Side-chain preferences of a nanobody designed against a ribonuclease P protein

The target is the protein component of ribonuclease P from a Peptococcaceae bacterium, part of the enzyme that matures the 5′ end of transfer RNA. The site considered here spans a helix near the N-terminus, the adjoining strands and several loops, and mixes basic side chains with tyrosines and small hydrophobic residues. The binder is a 121-residue nanobody.

Target sequence: MGCFNILKKRRDFRKTYAGGKVVADGHLVIYYKANNLGISRFGFSVSKKVGCAVKRNKVRRILKEICRKNQEKFLNGRDYVIVSRPGIVGKSYQKVSEILLSNLRRLG

Starting nanobody sequence: QVQLVESGGRLVQTGGSLRLSCAASGDTDNILEVGWFRQAPGKEREFVAAIHWFVDFRYYADSVAGRFTISRDNAKNTVALQMNSLKPEDTAIYYCAAKLIGGGPYEYRYWGQGTQVTVSS

In silico complex, binder last:
Amino acid sequence: MGCFNILKKRRDFRKTYAGGKVVADGHLVIYYKANNLGISRFGFSVSKKVGCAVKRNKVRRILKEICRKNQEKFLNGRDYVIVSRPGIVGKSYQKVSEILLSNLRRLG
Amino acid sequence: QVQLVESGGRLVQTGGSLRLSCAASGDTDNILEVGWFRQAPGKEREFVAAIHWFVDFRYYADSVAGRFTISRDNAKNTVALQMNSLKPEDTAIYYCAAKLIGGGPYEYRYWGQGTQVTVSS
């Protein structure tokens, strides 16, 4: 089990949006930007369109765990903000994992 | 496909205020970002402001920062541009434009027909 670093500051989310790159599909939007930290950090944003707080928290926890377990598949030295879309609601952990990981092949 | 329709452009005096609106229809669930652009006579079209669809982030051209505010209403699929402290140099046709998911380069591919803003001395 490796160290898993969470993006916490609103300013760092904003920097990722402002100067970063994006990959997206019908389920997720992934903003990412190089940092100068030598590590990758992960932030999570769940759209209000996903549903109530309970549903949003479940989606956030699933995405967080997928990222934690698959850190080696991400580009190193990046801040990531993973945004869920309504189409993710009701999908199993395995299906969400397939969706997220398939998007990683398009990182540049 | 997304269709964009701007409204609210008119003649205003220097120092005045104006609110533009952009209504999106069609494939609105796939919008990533909506921006406002403007083109004055004899000049190249220039960026004014943009707002992200899925996160609370917006950004502005230096020439309008502090004077203009972009906002969105996702339930109504609209984007607004509040323009304060208007100057004659803000005179232009203002265009609403969108970036969508599933494309190649993340560029503004869908454009409205524009709304004229004229700021008199």

Residues are numbered sequentially along each chain, without an antibody numbering scheme. All structures and binding outcomes are computed, and none has been tested by experiment. Each round makes substitutions in the nanobody and compares the result with the parent sequence, the best design up to that point.

Round 1 introduces E33F in CDR1 and Y106G in CDR3, and the modelled interface improves greatly. E33 has no steady contact, whereas F33 rests against target Y17 and Y31, plausibly a better setting for an aromatic ring than for a carboxylate. Y106 lies against target V22 and hydrogen-bonds to its backbone, while G106 only grazes A18, G19 and G20. The pose shifts, bringing nanobody F54 onto target V83 and nanobody V55 onto target S45 and S47. The gain cannot be assigned to one substitution, and both are carried forward.

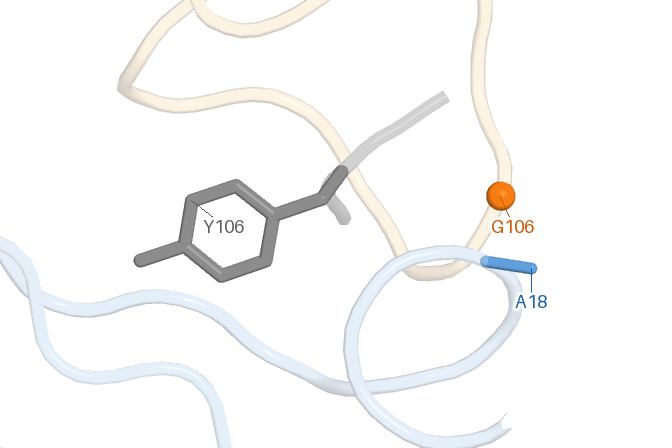
Y106G near target A18, with the old binder laid onto the new pose; the old side chain is gray, the new one orange and target residues blue. Each close-up shows one of several predicted models, with close polar atoms joined by dashes; the text counts only contacts that most of the models share.

Round 2 makes K99R and G102T in CDR3, which together are predicted to improve binding. K99 hydrogen-bonds to the target backbone at Y17 and A18, and R99 does so at Y17 and G20, perhaps because its broader guanidinium group bridges these carbonyls well. Position 102 has no steady contact before or after, but nanobody P105 now settles against target G19 and G20. This variant becomes the parent sequence.

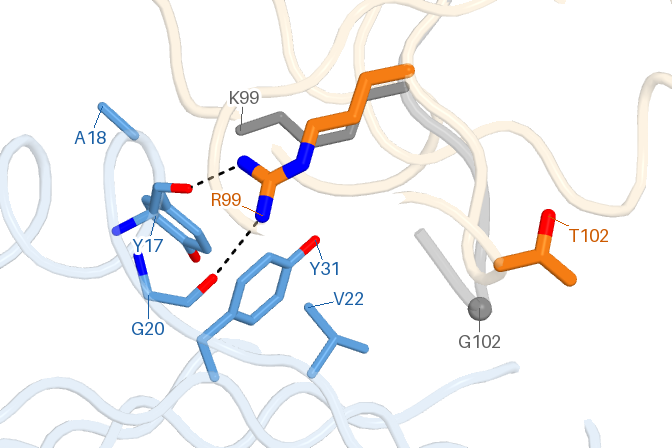
K99R and G102T with target Y17, A18, G20, V22 and Y31.

In round 3, F33S in CDR1 and P105L in CDR3 come out far behind in the prediction. Serine gives up the contacts of F33 with target Y17 and Y31. P105 lies along target G19, G20 and K21, but leucine keeps only K21. Nanobody F54 also loses target V83 and its backbone hydrogen bond to S47, suggesting that the disturbance spreads to CDR2. The parent sequence is kept.

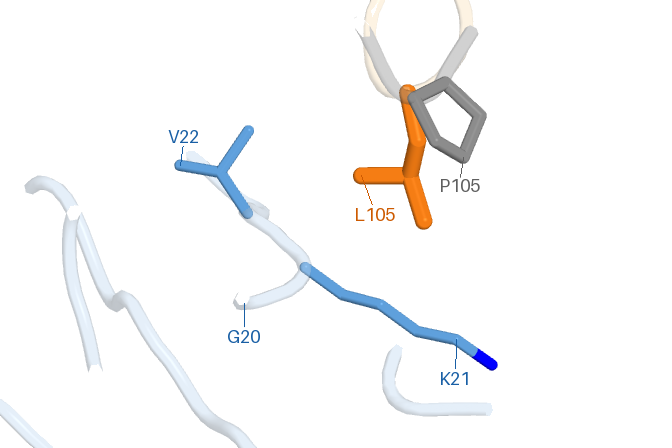
P105L beside target G20, K21 and V22, with the old binder laid onto the new pose.

Round 4 pairs D29N in CDR1 with G106R in CDR3, and the variant is expected to be a much weaker binder. Position 29 keeps its backbone hydrogen bond to target R85, and position 106 keeps its main-chain bond to target A18, against which the arginine also rests. Nanobody V55 loses target V83, but the contacts hardly explain so large a drop. Removing a negative charge and adding a positive one may be unfavorable near this basic surface.

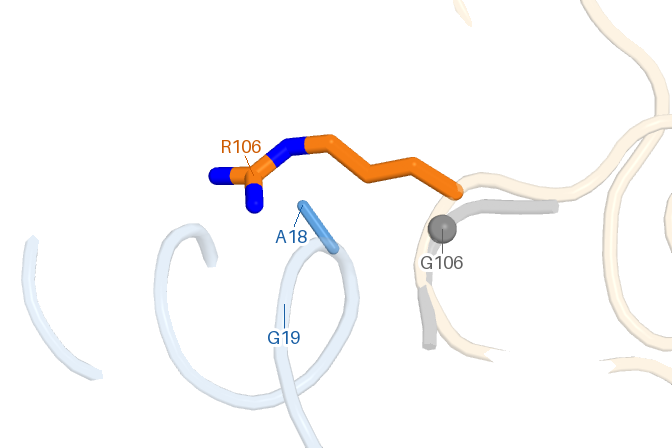
G106R with target A18 and G19.

With L32M in CDR1 and R99K in CDR3, round 5 sees the modelled interface deteriorate sharply. L32 touches target V22, V29 and Y31, whereas methionine reaches only Y31, so the branched leucine may fit this hydrophobic patch better. Lysine at 99 returns to bonding with the target backbone at Y17 and A18 in place of Y17 and G20. Nanobody F33 also loses target Y31, and neither substitution is retained.

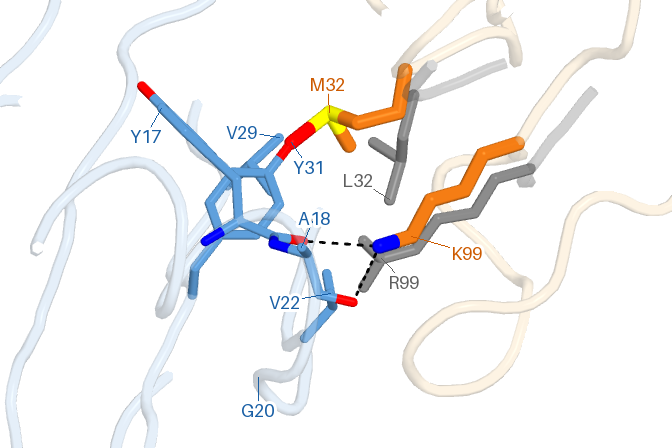
R99K and L32M with target Y17, A18, G20, V22, V29 and Y31.

The round 6 substitutions, R99D and P105Y in CDR3, are predicted to impair binding severely. No reliable pose emerges, so only the parent's contacts can guide interpretation. Aspartate cannot donate the hydrogen bonds that R99 offers to the target backbone at Y17 and G20, and tyrosine may be too bulky where proline meets target G19 to K21.

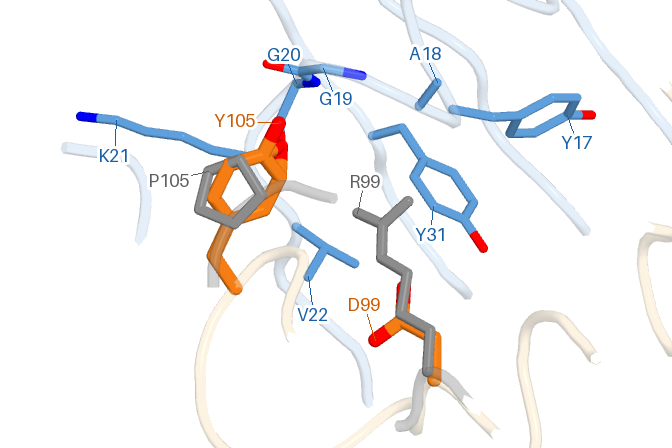
P105Y and R99D with target Y17 through V22 and Y31.

Round 7 turns to CDR2 with F54V and V55Q, and comes out far behind in the prediction. The variant cannot be placed with confidence. In the parent sequence, F54 lies against target V83 and R85, and V55 against S45, S47 and V83. Shrinking one side chain while making its neighbor longer and polar could spoil this joint fit.

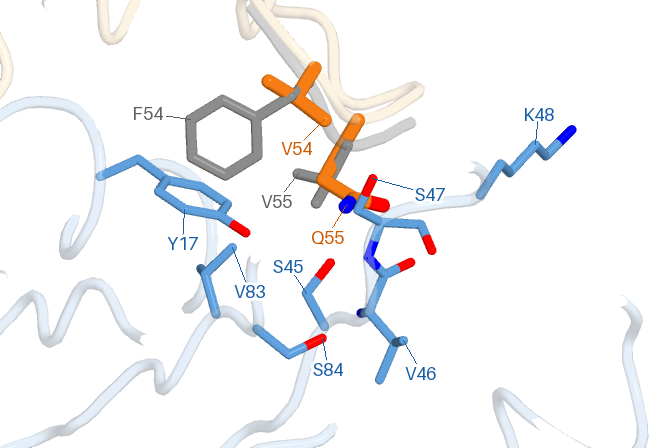
V55Q and F54V near target Y17, S45 to K48, V83 and S84, with the variant laid onto the earlier design's pose.

Round 8 combines D56S in CDR2 with P105L in CDR3, and a much weaker binder is expected. Its position on the target is uncertain. D56 only brushes target K48 in the parent sequence, though its charge may still help there. P105L has now appeared in two heavily penalized variants, which casts suspicion on it without isolating its effect.

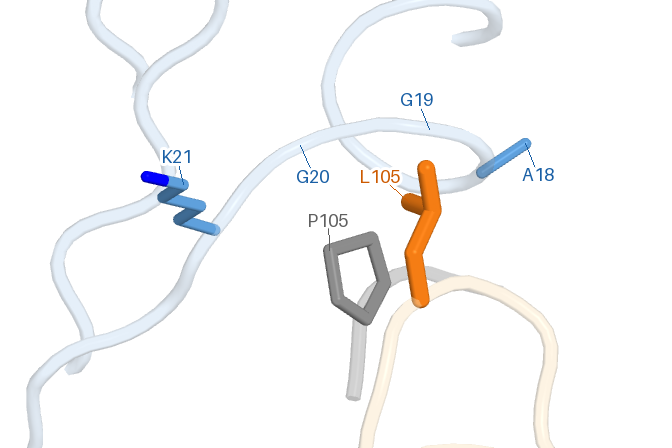
P105L with target A18, G19, G20 and K21.

In round 9, F54Y and F57Y in CDR2 are predicted to impair binding greatly. Each adds only a hydroxyl group, yet no dependable pose remains. In the parent sequence, F57 nestles among target R10, F13, R14 and Y17, while F54 meets V83 and R85. At one or both positions, the hydroxyl may lack room or a hydrogen-bond partner.

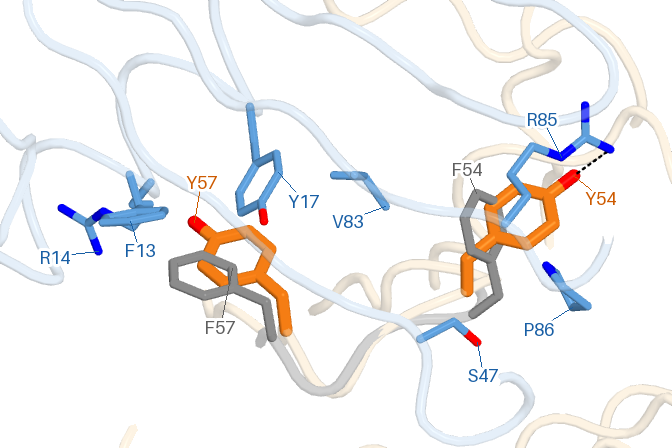
F54Y and F57Y with target F13, R14, Y17, S47, V83, R85 and P86.

Round 10 tests D29E in CDR1 and F57W in CDR2, and the modelled interface deteriorates markedly. The binding geometry is again unresolved. Glutamate preserves the charge of D29, whose bond to target R85 involves backbone, so the cost of this substitution is unclear. Tryptophan may overfill the space beside target F13 and Y17, which would agree with the result for tyrosine at 57.

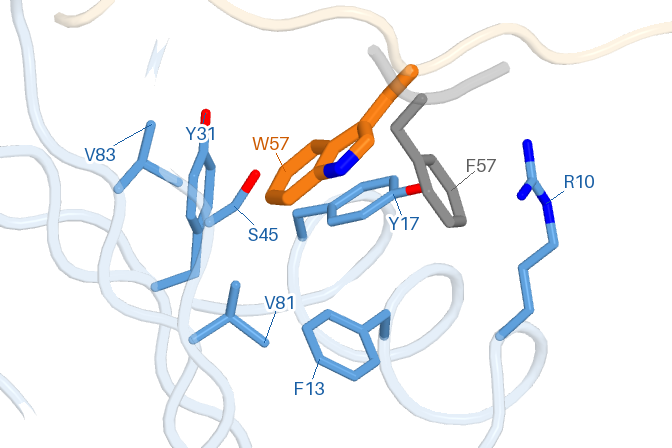
F57W with target R10, F13, Y17, Y31, S45, V81 and V83.

Round 11 brings F54D and D56E into CDR2, and predicted binding is essentially unchanged. Position 54 loses its backbone hydrogen bond to target S47 and its close fit against V83 and R85, and merely skims S47, K48, K49 and R85. Nanobody V55 loses target V83 as well. The longer E56, however, lies against target K48 and forms a salt bridge with it. Added charge complementarity may offset the lost packing, but with no net gain the parent sequence stays.

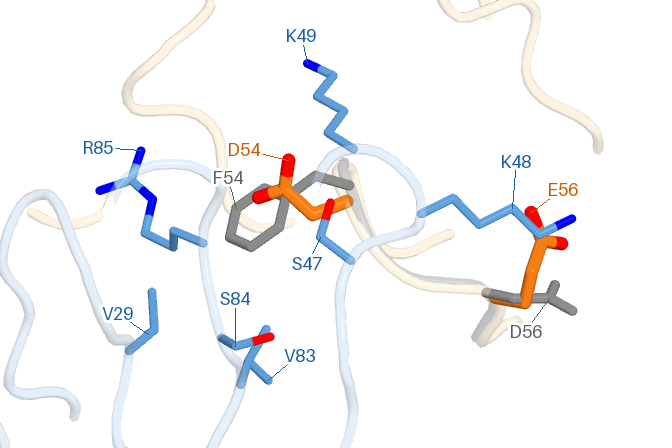
F54D and D56E with target V29, S47 to K49 and V83 to R85.

Round 12 changes the same positions, with F54L and D56L, and is expected to give a far weaker binder. L54 keeps target V83 but loses R85 and the bond to S47, while L56 has no steady contact. Nanobody L32 and F33 lose target V29 and Y31, respectively, and new contacts elsewhere in CDR2 do not compensate. The contrast with round 11 suggests that hydrophobicity alone is insufficient here and that negative charge near target K48 is useful.

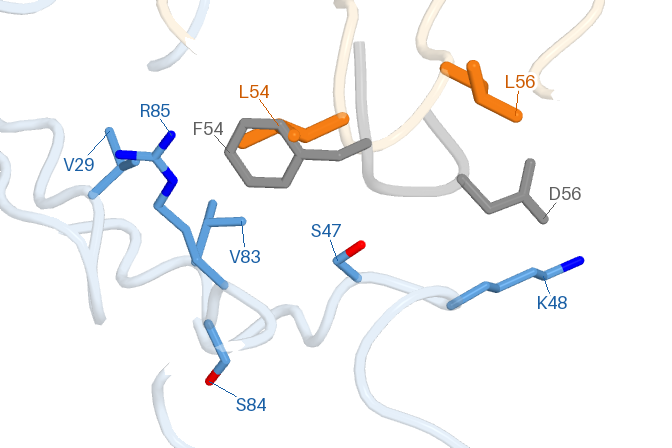
F54L and D56L with target V29, S47, K48 and V83 to R85.

In round 13, L32K in CDR1 and R58K in CDR2 fall far behind in the prediction. The model finds no convincing pose. R58 bonds to target R10 through backbone, an interaction lysine could in principle preserve. L32K seems the likelier cause, since it brings a charge to the patch formed by target V22, V29 and Y31.

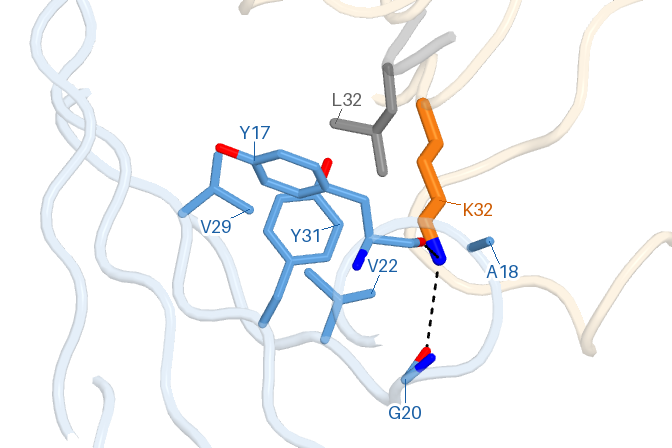
L32K with target Y17, A18, G20, V22, V29 and Y31.

Round 14 makes F54N in CDR2 and P105Q in CDR3, and the modelled interface deteriorates substantially. N54 retains the backbone hydrogen bond to target S47 but leaves V83 and R85, and Q105 touches only target K21. Nanobody V55 loses target V83, and nanobody G106 its bond to target A18. Unlike aspartate, asparagine offers no charge that might make up for the missing ring.

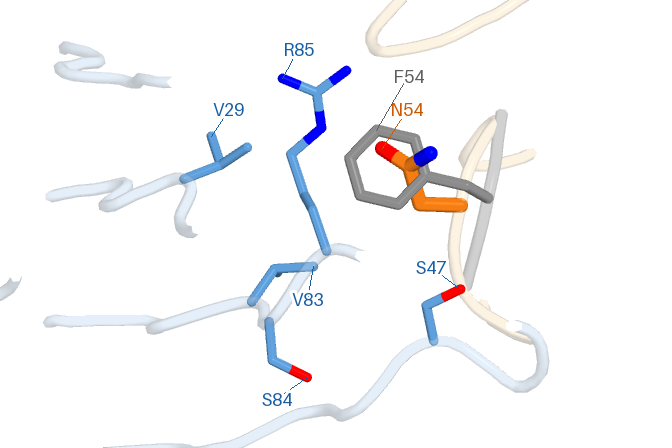
F54N with target V29, S47, V83, S84 and R85.

F54N recurs in round 15, now with G106M in CDR3, and the pair is predicted to impair binding heavily. No trustworthy pose is obtained. The variant lacks the ring that covers target V83 and R85, and adds a side chain where glycine bonds to the backbone of target A18. As with arginine at 106, this may constrain a loop that benefits from glycine's conformational freedom.

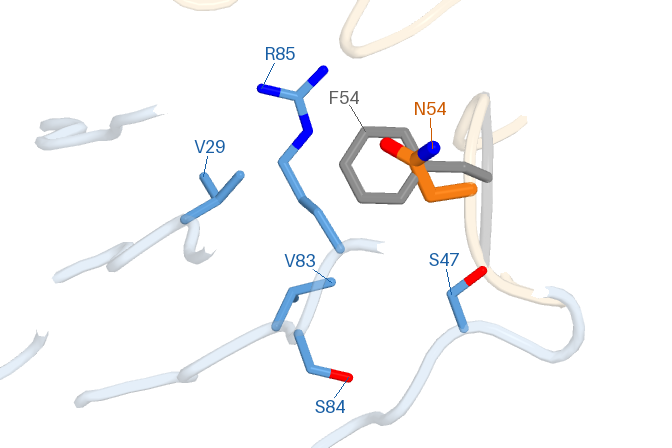
F54N with target V29, S47 and V83 to R85.

Round 16 introduces R58L in CDR2 and I101P in CDR3, and the variant comes out ahead in the prediction. L58 keeps the backbone hydrogen bond to target R10, and P101 rests on target A24 as isoleucine does. Nanobody P105 loses target G19 and G20, and nanobody G106 its bond to target A18, so the contacts do not explain the gain. Leucine may relieve charge repulsion near target R10 and R14, or proline may stiffen CDR3. Both substitutions are kept.

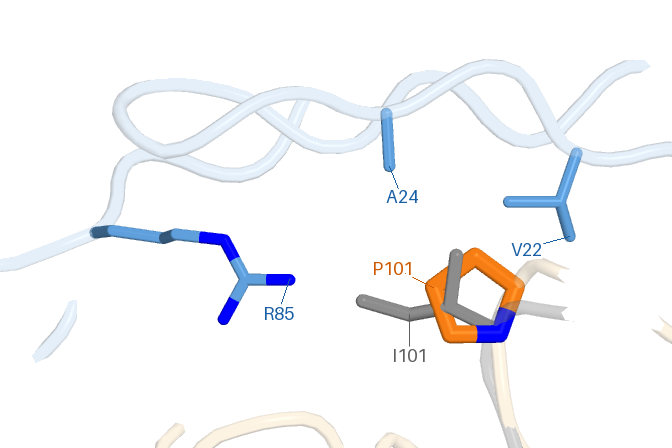
I101P with target V22, A24 and R85.

The round 16 variant is the best design overall, carrying E33F, R58L, K99R, I101P, G102T and Y106G. Its interface is modelled with confidence, and it is expected to bind much more strongly than the starting nanobody.

Final nanobody sequence: QVQLVESGGRLVQTGGSLRLSCAASGDTDNILFVGWFRQAPGKEREFVAAIHWFVDFLYYADSVAGRFTISRDNAKNTVALQMNSLKPEDTAIYYCAARLPTGGPGEYRYWGQGTQVTVSS

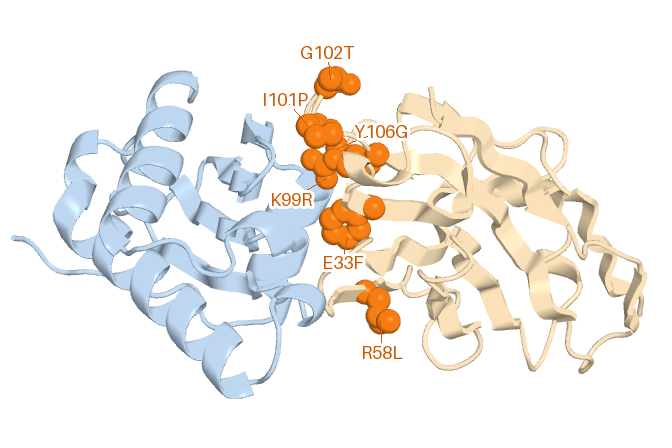
The final complex, with the target pale blue, the binder pale orange and side chains that differ from the start as orange spheres.

Because the substitutions come in pairs, preferences at single positions remain inferences. The predictions favor a closely fitted hydrophobic center, with nanobody L32 on target V22, V29 and Y31, and F33 on target Y17 and Y31, beside H52, which hydrogen-bonds to target Y31. In CDR2 they favor phenylalanine at 57 against the target helix from R10 to Y17, valine at 55 against target S45 and S47, and phenylalanine at 54 over target V83 and R85. An acidic residue suits position 56, where aspartate forms a salt bridge with target K48 in the final model, and aspartate at 54 is tolerated alongside E56. In CDR3 they favor arginine at 99 to bond with the target backbone at Y17 and G20, proline at 101 and 105, and glycine at 106.

The predictions argue against adding positive charge near this basic surface, with R99 showing that a basic residue can suit a position where it has hydrogen-bond partners. They also disfavor removing the acidic residues at 29 and 56, placing polar side chains at 32 or 33, enlarging the ring at 57 and adding bulk at 105 or 106.